Side-chain swaps in a minibinder against a TonB family protein

The target is a TonB family protein from Xanthocytophaga, or possibly one domain of it.

Target sequence: MKADFQFNAWAKIYGTMCLAGLGMALPANAQTASAPKADLIFVDEEAHPKNGLDAFYKHVRENLKYPEAALAAGTQGRVFVQFVVLANGSIEDIKVIRGIGNGCDEEAIRLVKSSPEWLPAKYHGKAIATEVSLPIRFSTTKE

Starting minibinder, 63 residues: SGYIFPTGPPNDPEYVKRVIEWLAMMLEDDDIDDKFIDKIVEKYGLENNREKIKEYLKEKRKQ

This is the structural model for those sequences.
Amino acid sequence: MKADFQFNAWAKIYGTMCLAGLGMALPANAQTASAPKADLIFVDEEAHPKNGLDAFYKHVRENLKYPEAALAAGTQGRVFVQFVVLANGSIEDIKVIRGIGNGCDEEAIRLVKSSPEWLPAKYHGKAIATEVSLPIRFSTTKE
Amino acid sequence: SGYIFPTGPPNDPEYVKRVIEWLAMMLEDDDIDDKFIDKIVEKYGLENNREKIKEYLKEKRKQ
């Protein structure tokens, strides 16, 4: 069913930005690679859903399909999902960095994949790829 | 909003404050443990503030 993300997507975005003053392996790239912790700056505008976080979570509430195994087991909690919003606004490298199991982790990934449009972070007037991390809550007693 | 994890320079006090606030929001339901906090600290370069972050979050959870 799944070839879950290898970490190869990280290399696609950040690996090409290594400065090689010794080598000629360039294309010029709008984003500067540095340390593995690429989100270590204050950006001018963070990556965000085009119509705001409220619209994103409305999408989650309206489209969340509680897994049968999770209902049967009474599983509730937050799935913490991490993904990259590219400079063009597309989403890549979706992974669960803290899950609750019983199908909820996969459902959280599906909800991110089907999310309305995202806008990239901006730094010094330029769109850049950044990592987004946010929770998706599974609750049988809340809206 | 407050649900997206903040970006910023790891030793800037304002950034550390934003990280603590985000993590405290996650603790309302006791969903976050020290392992997750340690993962966040290591990922975002917050090692110099690890114990401060954990200590503050522990006090919040007692309320």

The target's site spans a loop bearing Phe42, a helix bearing Leu53 and Tyr57, and strands carrying Arg78, Phe80, Arg98 and Ser133. All structures and binding changes here are computed predictions, not measurements. Each round swaps binder residues in the running best, initially the starting design, and only improvements carry forward.

Round 1. Q: Phe5 forms a backbone hydrogen bond with target Ser133, while Glu28 has no steady partner. Would ordering Phe5 to Leu plus Glu28 to Asp give a better binder?

A: No, a far worse one is predicted, with no reliable binding pose. Leucine could make the same backbone bond, so the lost ring or aspartate's weaker helix preference may be responsible.

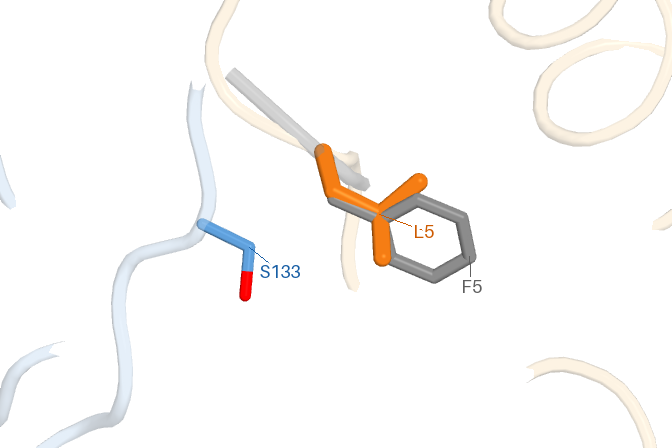
Phe5 to Leu beside target Ser133, with the old side chain gray, the new orange and target residues blue. Dashes in these pictures mark polar contacts in a single prediction; some don't hold up in repeat predictions, and the text doesn't count them.

Round 2. Q: Tyr3 grazes the target around Tyr57 and Pro135, Tyr15 rests on target Phe42, and Lys39 hydrogen-bonds to target Ile97's backbone. Is combining Tyr3 to Leu, Tyr15 to Phe and Lys39 to Met affinity-enhancing, affinity-reducing or neutral?

A: Affinity-enhancing, as modelled, and all three carry forward. Leu3 settles against target Tyr57 and Pro135, Met39 against target Ile97, and binder Arg18 joins Phe15 on target Phe42. Better hydrophobic packing probably helps, though no swap is isolated.

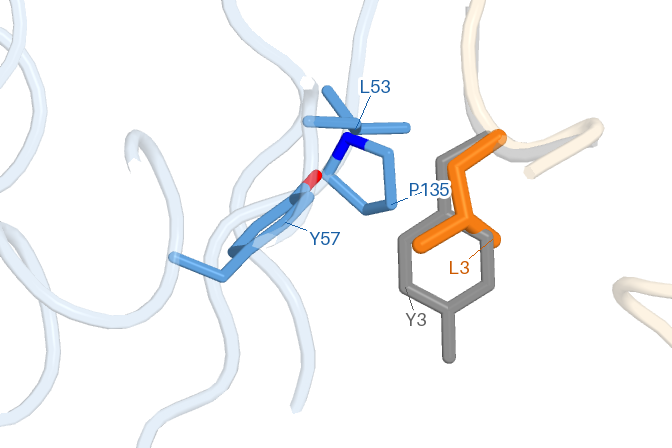
Tyr3 to Leu with target Leu53, Tyr57 and Pro135.

Round 3. Q: Ser1 brushes target Leu53. With Ser1 to Glu, would the complex be more or less stable?

A: Less stable, by prediction. Glu1 finds no lasting partner, binder Met26 loses its backbone hydrogen bond to target Arg78, and binder Asp31 loses salt bridges to target Arg78 and Arg98. The local contacts don't explain these losses.

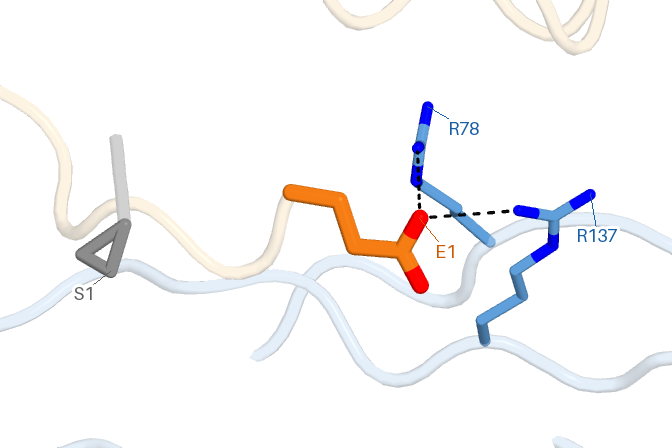
Ser1 to Glu with target Arg78 and Arg137.

Round 4. Q: Gly8 makes backbone hydrogen bonds with target Asp39 and Ile41, while Phe15 and Arg18 touch target Phe42. Does a variant with Gly8 to Phe, Phe15 to Val and Arg18 to Glu bind the target better or worse than the running best?

A: Much worse; predicted binding drops, leaving no credible pose. Phenylalanine may crowd the paired backbones, while the other swaps may uncover target Phe42.

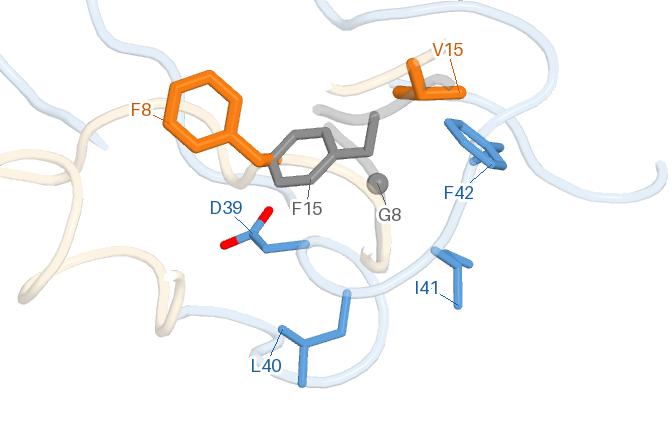
Gly8 to Phe and Phe15 to Val with target Asp39, Ile41 and Phe42.

Round 5. Q: Ser1 skims target Leu53, Thr7 hydrogen-bonds to target Ile41 and Glu46, and Lys43 pairs with target Gln82 and Glu131. Is binding lost with Ser1 to Asp, Thr7 to Tyr and Lys43 to Glu?

A: Yes, computed binding declines. In a shifted pose, Asp1 bridges to target Arg61, Tyr7 hydrogen-bonds to target Glu131 and Ser133, and Glu43 touches target Ile97. These gains apparently cannot offset the losses, including Lys43's salt bridge and binder Gly8's bond to target Ile41.

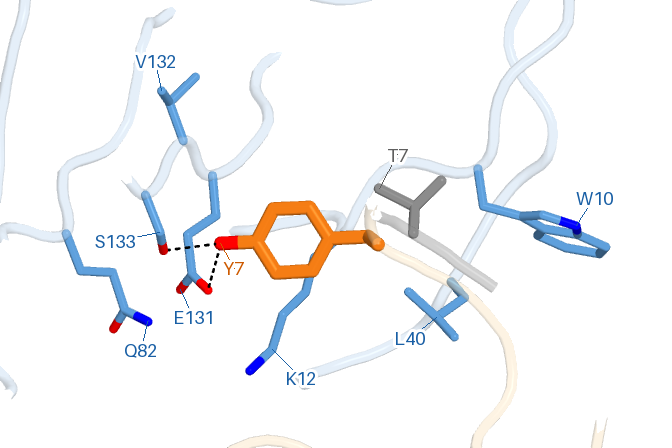
Thr7 to Tyr with target Lys12, Glu131 and Ser133.

Round 6. Q: Thr7 still bonds to target Ile41 and Glu46, and Lys43 to target Gln82 and Glu131. Will Thr7 to Arg plus Lys43 to Ser let the binder engage the target more strongly?

A: No, far less strongly in the prediction, which cannot place the binder reliably. Arginine may be too bulky, and serine too short to replace lysine.

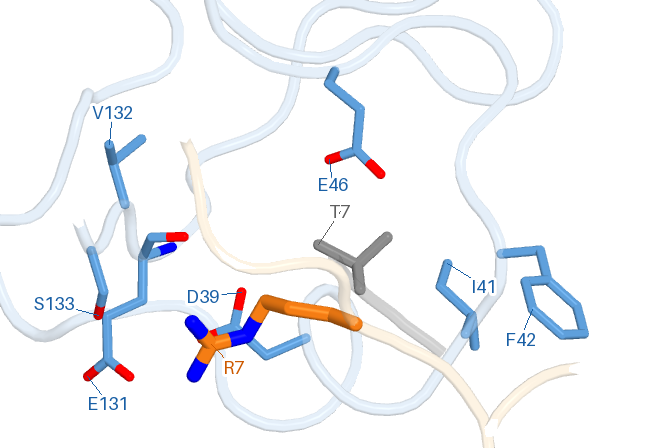
Thr7 to Arg with target Ile41 and Glu46.

Round 7. Q: Ile32 lies against target Phe80, and Lys43 reaches target Gln82 and Glu131. Would Ile32 to Phe plus Lys43 to Arg give a better binder?

A: No, a much worse one is expected, and its pose is uncertain. Hydrophobicity and charge are retained, suggesting that shape matters at one or both positions.

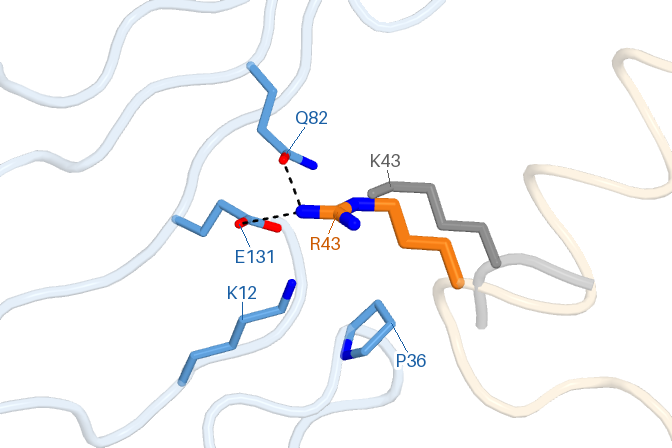
Lys43 to Arg with target Gln82 and Glu131.

Round 8. Q: Ile4 nestles against target Leu53 and Trp118, and Phe15 against target Phe42. Is Ile4 to Val plus Phe15 to Gln affinity-enhancing, affinity-reducing or neutral?

A: Strongly affinity-reducing, as computed, with no dependable pose. Both swaps remove nonpolar surface, probably loosening the fit on these hydrophobic patches.

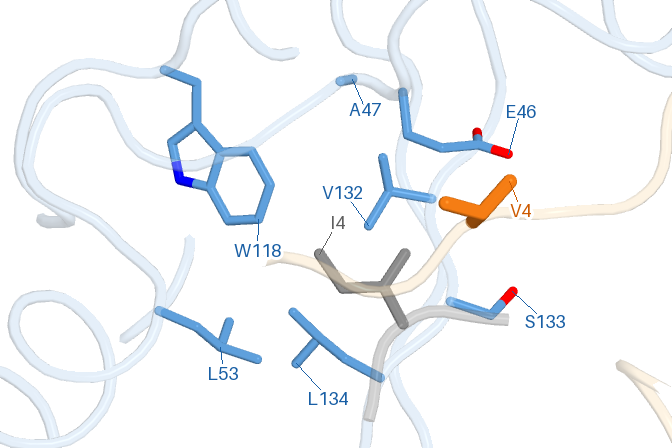
Ile4 to Val with target Leu53, Trp118 and Val132.

Round 9. Q: Asp29 forms a salt bridge with target Arg78, and Phe36 contacts target Phe80 and Arg98. Would Asp29 to Glu plus Phe36 to Met make the complex more or less stable?

A: Far less stable, the model suggests, and no clear arrangement emerges. The longer acid may misalign the bridge, or methionine may poorly replace a flat ring.

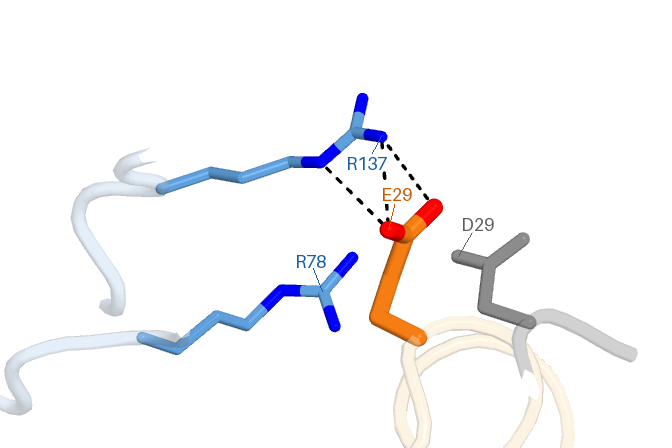
Asp29 to Glu with target Arg78 and Arg137.

Round 10. Q: Asp12 and Glu14 both touch target Phe42. With Asp12 to Gln and Glu14 to Arg, does the design bind better or worse than the running best?

A: Worse; predicted binding drops sharply, and the placement is unreliable. Removing two acids near the first helix's start may destabilize it, but the contacts don't settle the cause.

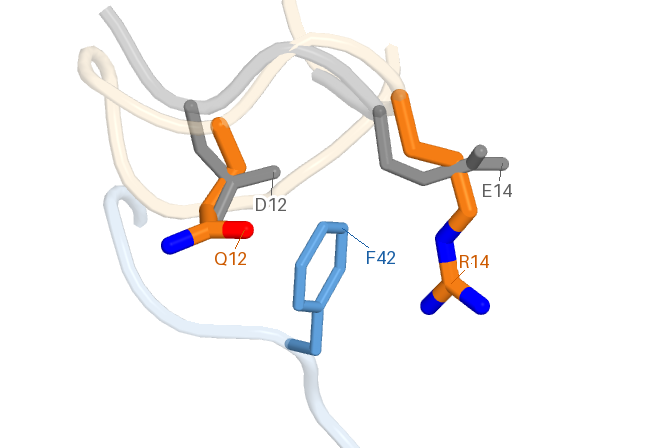
Asp12 to Gln and Glu14 to Arg with target Phe42.

Round 11. Q: Asp31 forms salt bridges with target Arg78 and Arg98. Is binding lost with Asp31 to Trp?

A: No, a gain is predicted, and Trp31 carries forward. It covers target Arg78 and Phe80 and keeps a backbone bond to target Arg98. Binder Phe5 gains target Phe80 and binder Asp33 bridges to target Arg98, although binder Met26 loses contacts. In this background, the new packing seems to repay the lost salt bridges.

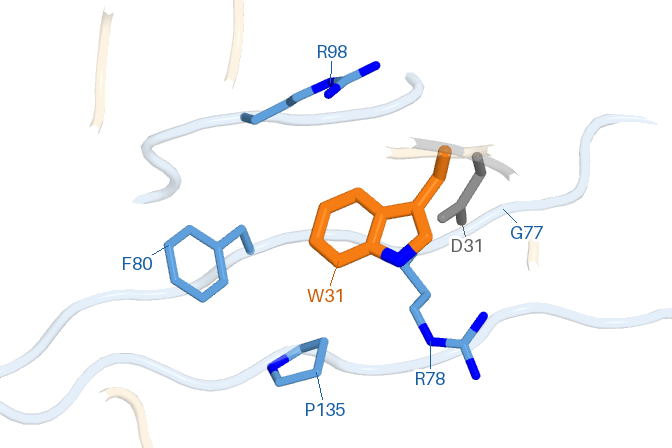
Asp31 to Trp with target Arg78, Phe80 and Arg98.

Round 12. Q: Gly2 only just reaches target Leu53, and Asp12 sits against target Phe42. Will Gly2 to Asn plus Asp12 to His let the binder engage the target more strongly?

A: Yes, more strongly as modelled, and both join the running best. The pose shifts, yet each position keeps its partner. Histidine's ring may suit target Phe42, but the contacts leave the gain unexplained.

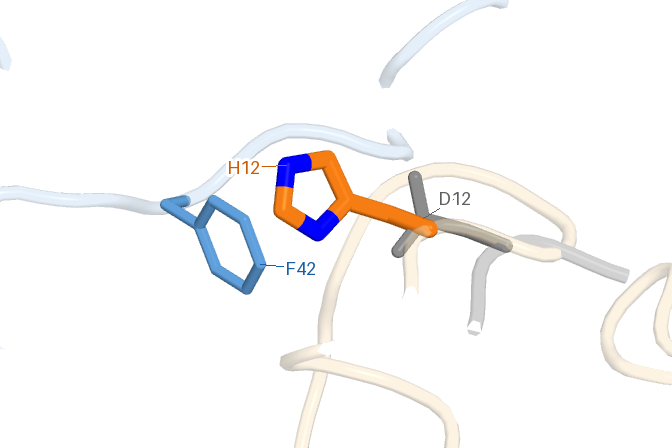
Asp12 to His with target Phe42.

Round 13. Q: Pro9 lies along target Leu40, Ile41 and Phe42, while Trp22 meets target Phe80 and Pro135. Would ordering Pro9 to Asn plus Trp22 to Ser give a better binder?

A: No, the prediction is far worse, without a convincing pose. Small polar side chains probably leave these nonpolar surfaces poorly covered.

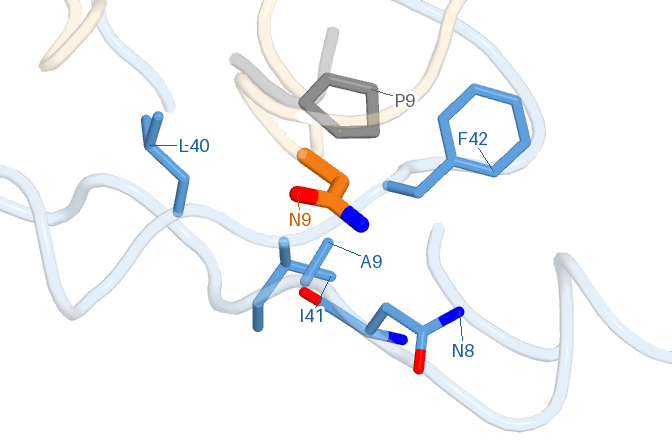
Pro9 to Asn with target Leu40, Ile41 and Phe42.

Round 14. Q: Leu3 touches target Tyr57 and Pro135, and Pro9 lines the target's Phe42 loop. Is Leu3 to Tyr plus Pro9 to Asn affinity-enhancing, affinity-reducing or neutral?

A: Affinity-reducing, by prediction. Tyr3 keeps both partners, but the pose moves, Asn9 merely grazes target Leu40, and binder Phe15 leaves target Phe42. Proline probably braces the binder's loop, and round 13's steeper fall suggests that Trp22 matters too.

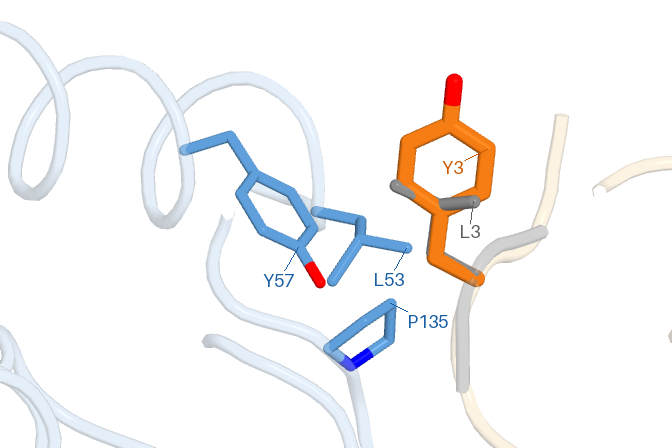
Leu3 to Tyr with target Leu53, Tyr57 and Pro135.

Round 15. Q: Phe5 contacts target Phe80 and Ser133, and Thr7 hydrogen-bonds to target Glu46. Would Phe5 to Leu plus Thr7 to Lys make the complex more or less stable?

A: Much less stable, as computed, with the pose unresolved. Alongside rounds 1, 5 and 6, this hints at preferences for a ring at binder position 5 and a small polar group at 7, though neither is tested alone.

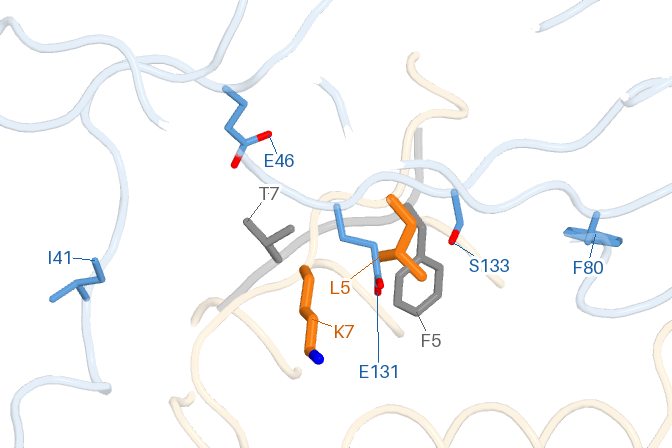
Phe5 to Leu and Thr7 to Lys with target Glu46, Phe80 and Ser133.

Round 16. Q: Asn2 brushes target Leu53, while Lys43 touches target Ile97 and bridges to target Glu131. Does a variant with Asn2 to Leu and Lys43 to His bind better or worse?

A: Far worse; modelled binding drops, and no trustworthy pose remains. Histidine, shorter and mostly uncharged, probably cannot sustain the bridge, though Leu2 may contribute.

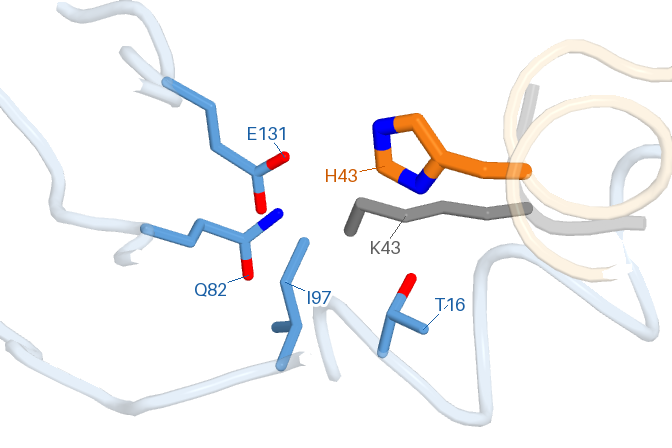
Lys43 to His with target Gln82, Ile97 and Glu131.

Round 17. Q: Ile20 has no regular target contact, while Trp31 touches target Arg78, Phe80 and Arg98. Is binding lost with Ile20 to Met plus Trp31 to Asp?

A: No, predicted binding improves, and both are kept. Asp31 again bridges to target Arg78 and Arg98, binder Met26 regains target Arg78 and Phe80, and Met20 stays off the interface. Since round 11 favors tryptophan, the gain may reflect Met20 acting within the binder, or the background changed in round 12.

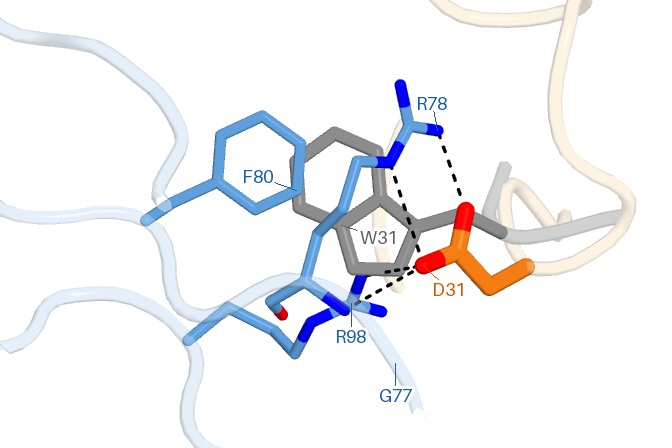
Trp31 to Asp with target Arg78, Phe80 and Arg98.

Round 17 gives the overall best, predicted to bind far better than the start, with a confidently modelled interface. It carries Gly2 to Asn, Tyr3 to Leu, Asp12 to His, Tyr15 to Phe, Ile20 to Met and Lys39 to Met.

Final sequence: SNLIFPTGPPNHPEFVKRVMEWLAMMLEDDDIDDKFIDMIVEKYGLENNREKIKEYLKEKRKQ

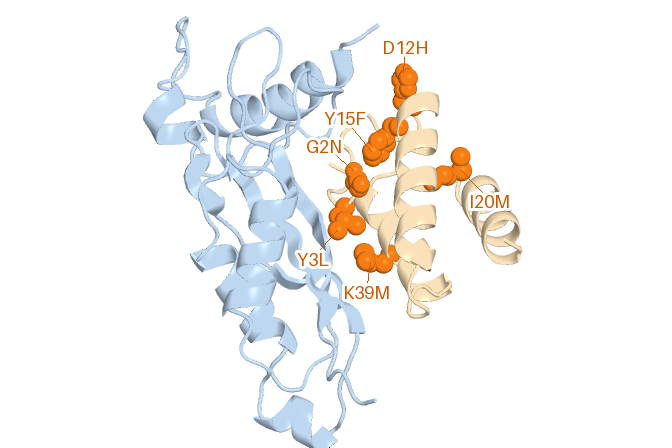
The final complex, with the target pale blue, the binder pale orange and side chains differing from the start as orange spheres.

The predictions favor a binder loop with aliphatic Leu3 and Ile4 against the target's Leu53 and Tyr57 patch, backbone pairing through Phe5 and Gly8, small polar Thr7 and rigid Pro9. They favor rings at binder positions 12 and 15 around target Phe42, hydrophobic Trp22, Met26, Ile32 and Phe36 around target Phe80, and Met39 on target Ile97. Binder Asp29 and Asp31 complement the target's arginines, although tryptophan can also serve at 31. Most evidence comes from combined swaps, but it argues against acid at binder position 1, bulk at 7 or 8, shrinking the hydrophobic contacts, and replacing Lys43.